# Redesigning a minibinder against a DUF2508 domain-containing protein

The target was a DUF2508 domain-containing protein from Bacillota.

Target sequence: MKKEDIARFFSELSSFLLEDQDGTVKPQEFSLSDEVKKAHMELLSAEKYFQSVTDPDLVDHAIYTMEAARRKFIYLLKKAREQGITSGKQ

Starting binder sequence: SEEEEEEEEILLIQLLLLRQIITERKIRIEELIKELKKARADHAKYGSAASSIKVYERKIKALKEFLAELEEEEEEIEEELEEIEEEQ

This is the structural model for those sequences.
């Protein structure tokens, strides 16, 4: 994967994170960027769940759901970064 | 060095995303502290059930622990950026 492809990936991710979804989709390939976008949406959903929970018996579930989603999102961001760095540096 | 400039750009994007999360967690903690203060005052004045107090305390504790981890990650990225800038 070329350095330009990595830069384009992060540019698209930033654009996606800044825009609300208008449904413009062009299926070219399943890629790491799709997994990162999905993980980001899961994190936002888990944050809303955490924010809304008031039942003491569900608080731990909400906490760990949010932490798991965050760890997955950060893992995928780090994975995308490592693929770019290792391909460009020896 | 084009490779170092590209690595720096990717790290900056990662840093910006991490800082967004950190900011949202700090805001959430402040909001929860306000709610906890109100819940404690209501309990002391009216004898309201303490279950909401426990929920707020647990949420705050969890967010502070997660925030500490996020801030360590932020510092690591900042150090990597400083190393790149020192090399030119």
């Amino acid at each position: 994967m070329k350095k330009e492809d990595i830069a384009r990936f992060f540019s698209e991710l930033s654009s996606f994170l800044l825009e609300d979804q208008d449904g413009t989709v062009k299926p070219q390939e399943f890629s790491l960027s799709d997994e990162v976008k999905k993980a980001h949406m899961e994190l936002l959903s888990a944050e809303k769940y955490f924010q809304s929970v008031t039942d003491p018996d569900l608080v731990d579930h909400a906490i760990y759901t949010m932490e798991a989603a965050r760890r997955k999102f950060i893992y995928l961001l780090k994975k995308a970064r490592e693929q770019g760095i290792t391909s460009g540096k020896q | 060095s084009e490779e170092e400039e590209e690595e720096e750009e990717i790290l900056l994007i990662q840093l910006l995303l991490l800082r967004q999360i950190i900011t949202e967690r700090k805001i959430r903690i402040e909001e929860l502290i306000k709610e906890l203060k109100k819940a404690r005052a209501d309990h002391a004045k009216y004898g309201s059930a303490a279950s909401s107090i426990k929920v707020y305390e647990r949420k705050i504790k969890a967010l502070k622990e997660f925030l500490a981890e996020l801030e360590e990650e932020e510092e690591e990225i900042e150090e990597e950026l400083e190393e790149i800038e020192e090399e030119q």

All structures and effects described here come from computational prediction, not measurement, and real binding may differ.

## Contacts along both binder helices

The first variant combined Leu11→Gln, Arg58→Tyr and Glu69→Pro, and was predicted to weaken binding. Tyr58 still lay against target Val59 but lost the arginine's contact with Ile63 and its salt bridge to Asp60. Pro69 gave up salt bridges to target Arg70 and Arg71, Gln11 only grazed target Arg81, and the binder shifted. Proline also tends to disrupt helices, although no single replacement could be blamed.

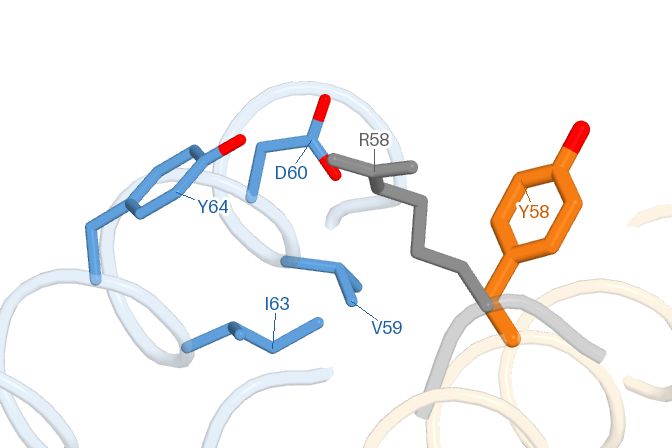
Arg58→Tyr near target Val59, Asp60 and Ile63, with the old side chain in gray, the new one in orange and target residues in blue. These views use one predicted model apiece and draw its polar contacts as dashes; the text goes by what most predictions agree on, which may be fewer bonds.

Ile10→Thr, Val55→Phe and Ala62→Ile together were expected to reduce affinity sharply. The original residues had made nonpolar contacts with the target: Ile10 with Ile6, Phe10 and Arg81, Val55 with Pro56 and Val59, and Ala62 with Ile63. The variant could not be placed reliably on the target, so crowding by the larger side chains was only a possible explanation.

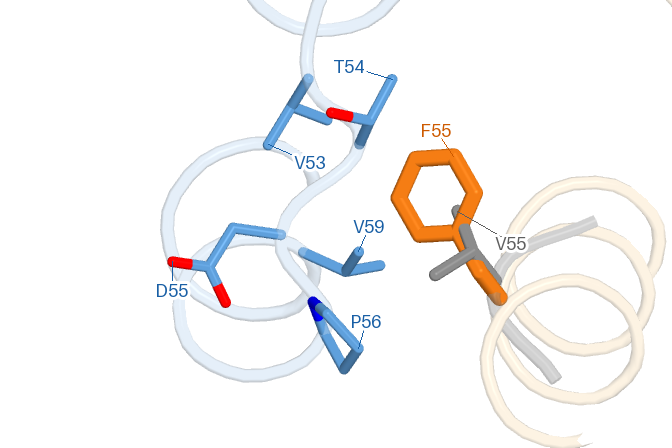
Val55→Phe near target Pro56 and Val59, with the variant overlaid on the earlier design's pose.

Weaker binding was predicted for Glu6→Trp, Arg28→Gln and Val55→Met. The binder moved, and Trp6 lay against target Arg81 and Ile85, whereas the glutamate had touched Lys3. Gln28 only brushed target Gln51 and its neighbors, and Met55 traded target Pro56 and Val59 for Thr54. Binder Lys59 also lost its hydrogen bond to the backbone of target Gln51.

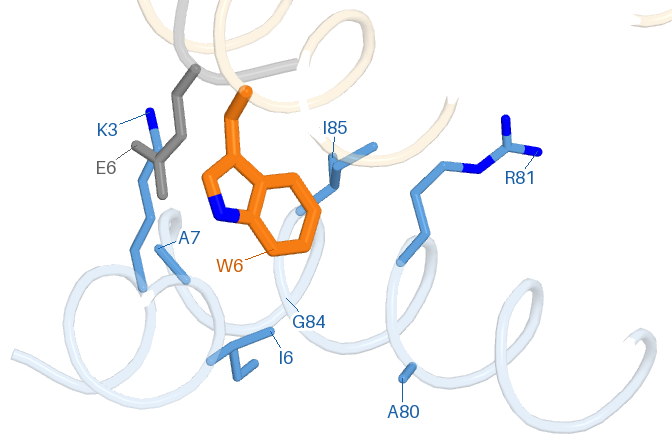
Glu6→Trp with target Lys3, Arg81 and Ile85.

With Glu6→Met, Arg25→Leu and Lys59→Phe, expected affinity fell steeply, and no dependable binding position emerged. Arg25 had formed a salt bridge with target Glu47, while Lys59 had hydrogen-bonded to the backbone of target Phe50, Gln51 and Val53. Neither leucine nor phenylalanine can make such side-chain bonds, which may explain the result. The starting binder remained the working design.

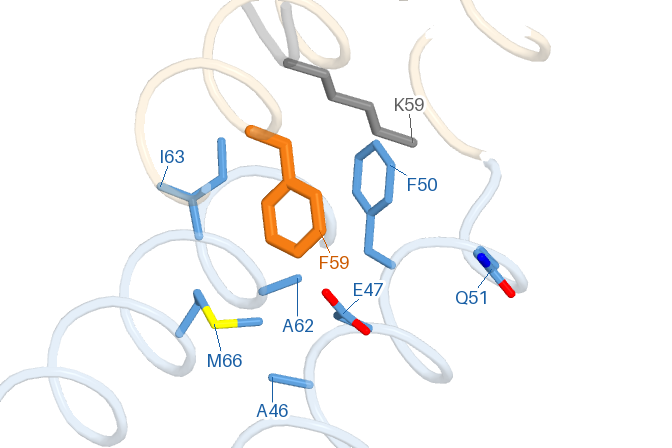
Lys59→Phe near target Glu47, Phe50 and Gln51.

## The second helix and the target surface from Val59 to Ile74

Leu70→Phe alone was predicted to strengthen binding. In the binder's second helix, the leucine had rested against target Arg70, and the larger ring also reached Phe73 and Ile74, probably covering more of this nonpolar patch. The binder settled differently, bringing its Gln14 against target Leu77 and Arg81, with a hydrogen bond to the Leu77 backbone. This variant became the working design.

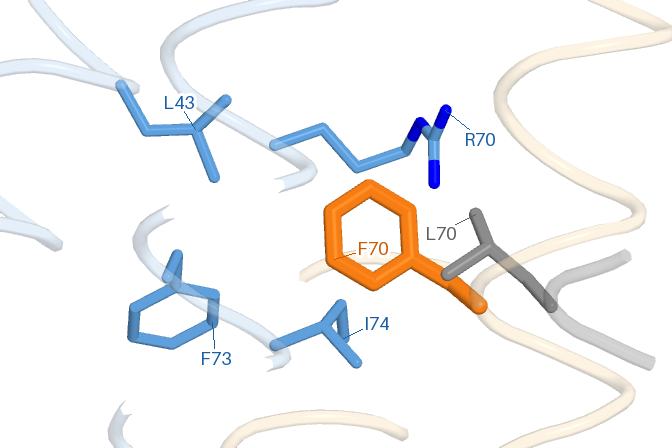
Leu70→Phe with target Leu43, Arg70, Phe73 and Ile74.

Arg58→Lys was expected to reduce affinity greatly. Lysine kept the salt bridge to target Asp60 and the contact with Val59 but no longer touched Ile63. The binder shifted, and its Gln14 lost the backbone hydrogen bond. These changes did not fully account for so large an effect, and the replacement was set aside.

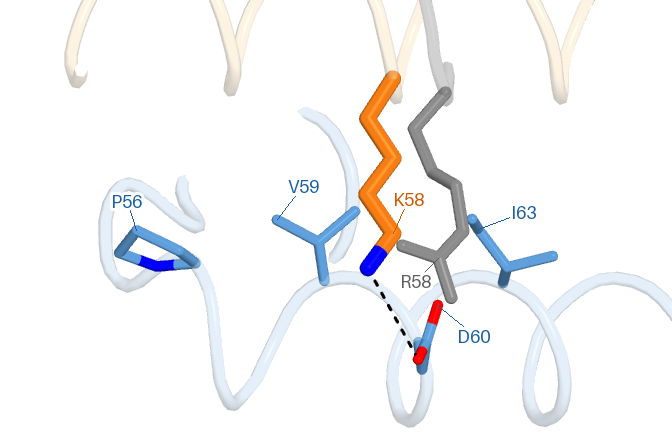
Arg58→Lys near target Val59, Asp60 and Ile63.

The combination of Arg28→Gln, Arg58→Lys and Phe66→His was predicted to strengthen binding. Gln28 hydrogen-bonded to target Gln51, which the arginine had simply leaned on. Phe66 had touched target Leu43, Met66 and Arg70; histidine kept the latter two and added hydrogen bonds to Glu47 and Arg70, plausibly suiting this partly charged surface. This time Lys58 retained target Ile63, suggesting that its effect depended on its surroundings. All three replacements entered the working design, their individual contributions unresolved.

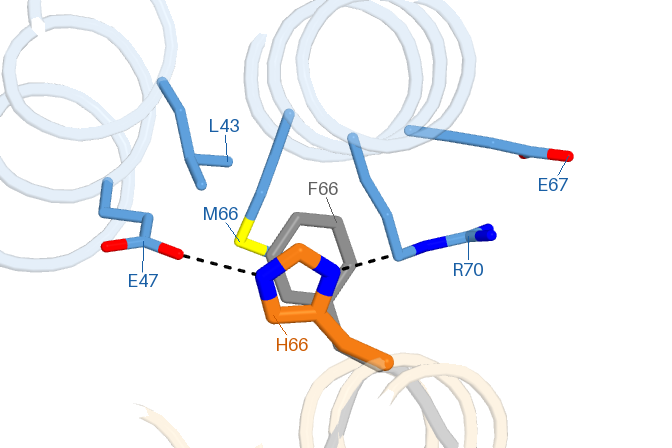
Phe66→His with target Glu47, Met66 and Arg70.

Ile13→Asp, Glu65→Lys and Ile77→Val were expected to enhance affinity further. Ile13 had touched target Phe9 and Glu12, whereas Asp13 found no lasting partner. Lys65 formed a salt bridge with target Glu67 where the glutamate had made no stable contact, though it also approached the like-charged Arg71. Val77 stayed against target Arg81, which gained salt bridges from binder Glu76 and Glu80. Better charge pairing may have helped, and the whole set was carried forward.

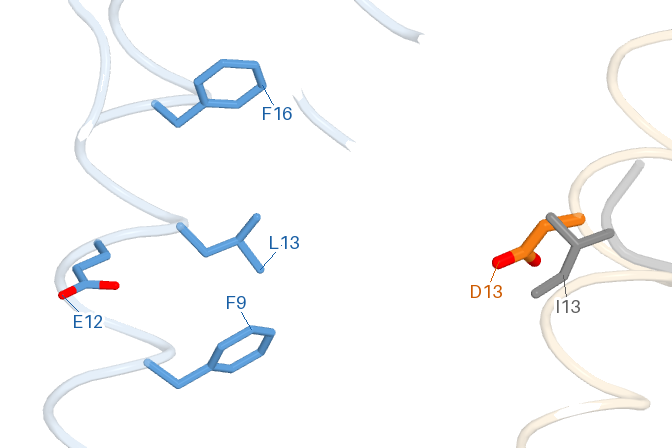
Ile13→Asp near target Phe9, Glu12 and Phe16.

## Side chains around target Arg70 and Phe73

Lys58→Arg, His66→Ile and Phe70→Leu were predicted to weaken binding severely. Ile66 still touched target Met66 and Arg70 but lacked the histidine's hydrogen bonds. Phe70 had spanned target Leu43, Arg70, Phe73 and Ile74, whereas Leu70 merely skimmed Ile74. With the binder displaced, Arg58 was left only loosely touching its target partners.

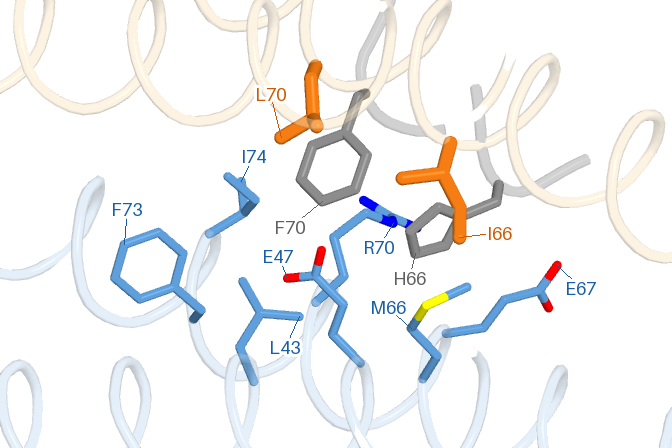
His66→Ile and Phe70→Leu with target Leu43, Glu47, Met66, Arg70, Phe73 and Ile74.

Leu17→Ile left expected affinity essentially unchanged. In the binder's first helix, either side chain lay against target Phe73, as might be anticipated for nonpolar residues of equal size. The working design kept leucine.

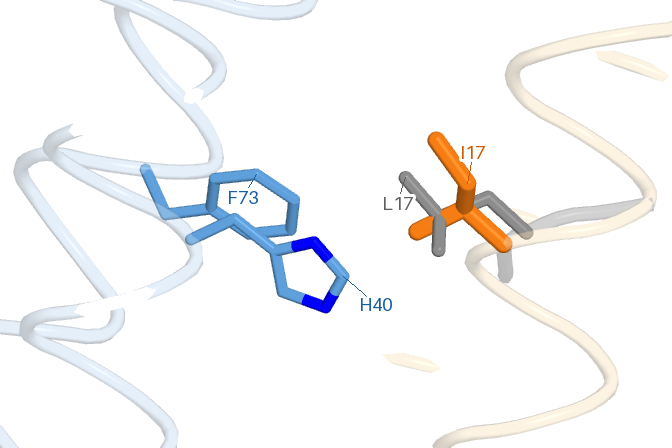
Leu17→Ile beside target His40 and Phe73.

Much weaker binding was predicted for Phe70→Gln. Glutamine held on to target Arg70 but lost Leu43, Phe73 and Ile74, and a polar amide was probably a poor match for that patch. Farther along the helix, binder Lys58, Lys59 and Ala62 also lost contacts.

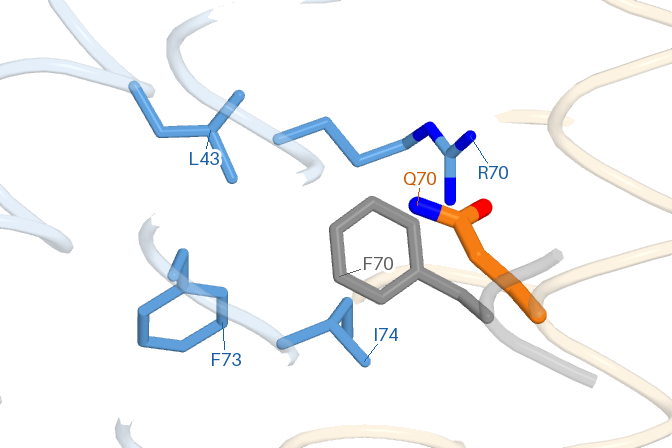
Phe70→Gln near target Leu43, Arg70, Phe73 and Ile74.

Phe70→Asp was expected to reduce affinity as well, though less drastically. Aspartate abandoned the same nonpolar partners, and the binder shifted. Its new salt bridge to target Arg70 may have offered partial compensation, but Phe70 stayed in the working design.

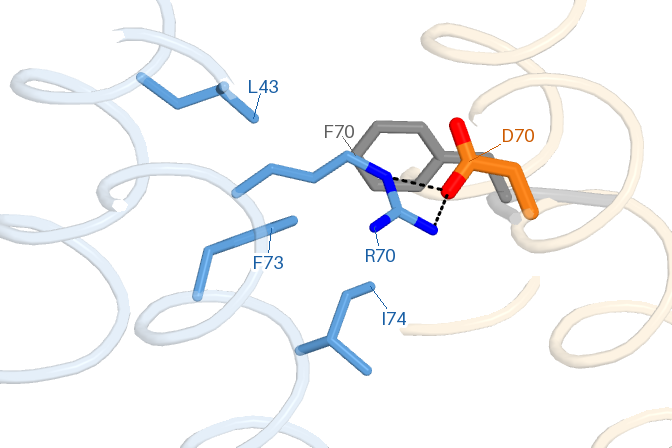
Phe70→Asp near target Leu43, Arg70, Phe73 and Ile74.

## The patches at target Phe50 and Lys78

Leu63→Met was predicted to make little difference to binding and was not adopted. Leucine had touched target Phe50 and Met66, while methionine touched only Phe50, suggesting that the Met66 contact was dispensable.

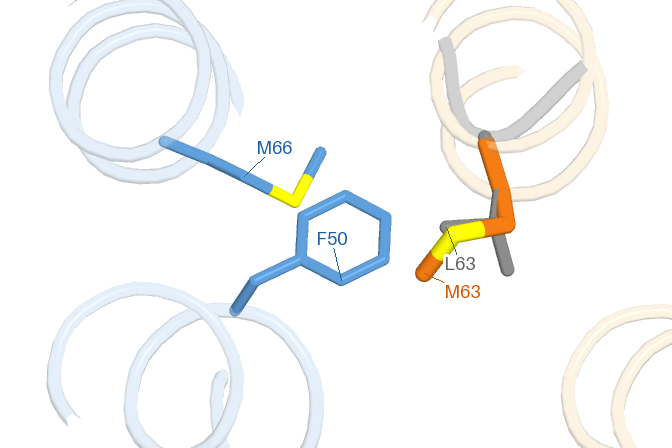
Leu63→Met with target Phe50 and Met66.

Arg25→Lys, Leu63→Phe and Glu73→Tyr lowered expected affinity. Lys25 preserved the salt bridge to target Glu47, and Phe63 added target Gln51 to the leucine's partners. Tyr73 exchanged the glutamate's salt bridges to target Lys78 and Arg81 for contacts along Leu77, Lys78 and Arg81 and a hydrogen bond to the Leu77 backbone. Meanwhile, binder Ile10 and Gln14 lost their hold on Arg81, perhaps because the bulky ring competed for that space.

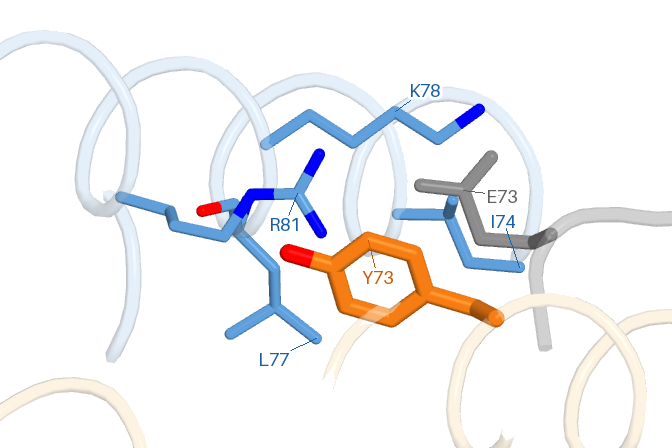
Glu73→Tyr with target Ile74, Leu77, Lys78 and Arg81.

Glu73→Ala had no clear effect on predicted binding. Alanine kept only the contact with target Ile74, while binder Glu80 came to rest against target Arg81. The lost salt bridges apparently mattered little, possibly because binder Glu76 and Glu80 offered negative charges nearby. The working design retained Glu73.

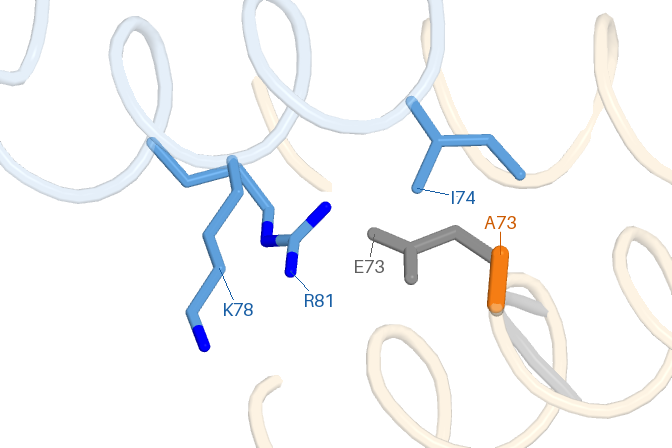
Glu73→Ala near target Ile74, Lys78 and Arg81.

Arg25→Asn, Phe70→Val and Glu73→Arg were expected to leave affinity about the same. Asn25 made a hydrogen bond to target Glu47 in place of the salt bridge. Val70 touched only target Arg70, and Arg73 lay along target Ile74 and Lys78 without the glutamate's charge pairing. The contacts did not explain why these losses were tolerated, but the result suggested that a ring at binder position 70 was not essential in every setting. The variant was not carried forward.

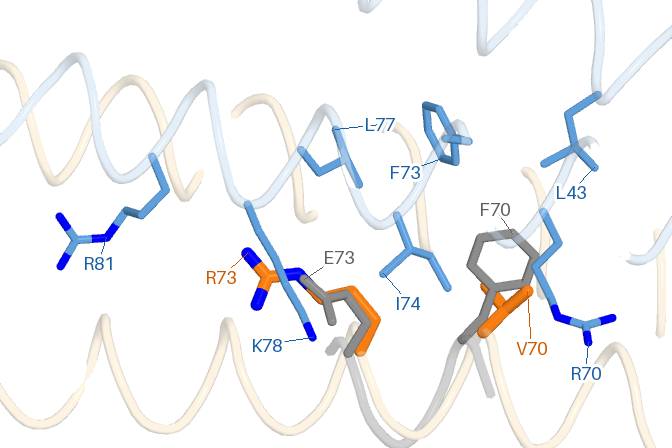
Glu73→Arg and Phe70→Val near target Arg70, Phe73, Ile74, Lys78 and Arg81.

## The resulting design

The best design overall carried Ile13→Asp, Arg28→Gln, Arg58→Lys, Glu65→Lys, Phe66→His, Leu70→Phe and Ile77→Val. It was predicted to bind far more strongly than the starting binder, with a confidently modelled interface.

Final binder sequence: SEEEEEEEEILLDQLLLLRQIITERKIQIEELIKELKKARADHAKYGSAASSIKVYEKKIKALKKHLAEFEEEEEEVEEELEEIEEEQ

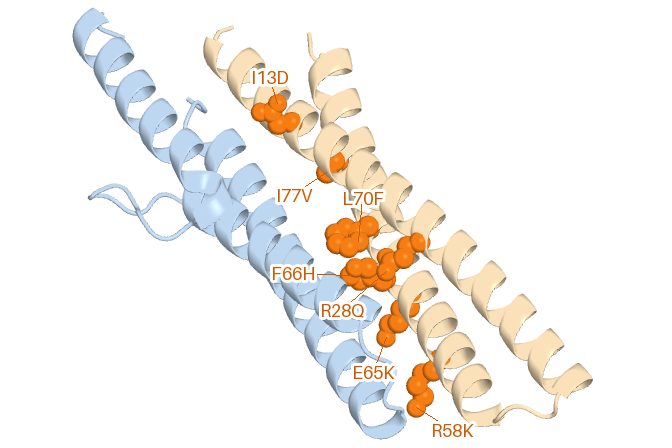
The final complex, with the target in pale blue, the binder in pale orange and side chains that differ from the start as orange spheres.

## What the target wants from a binder

The predictions favored phenylalanine at binder position 70, covering target Leu43, Arg70, Phe73 and Ile74. It was the only replacement that improved predicted binding alone, and glutamine and aspartate were both unfavorable there, although valine was tolerated in one combination. Medium-sized nonpolar residues suited binder positions 17 and 63, against target Phe73 and Phe50.

The favored polar contacts joined binder Lys59 to the target backbone at Phe50, Gln51 and Val53, His66 to target Glu47 and Arg70, and Gln14 to target Leu77 and Arg81. Positive side chains at binder positions 25, 58 and 65 met target Glu47, Asp60 and Glu67, while glutamates at 76 and 80 met target Arg81. Most of these preferences rested on combined replacements or modelled contacts alone. Binder position 73 was more permissive, accepting alanine.

The predictions argued for caution with nonpolar replacements at binder positions 25, 59 and 66, extra bulk at 55, 62 and 73, and proline within the helix, all of which appeared only in unfavorable combinations. Even a conservative exchange needed checking in context, since lysine at binder position 58 fared poorly alone yet belonged to the best design.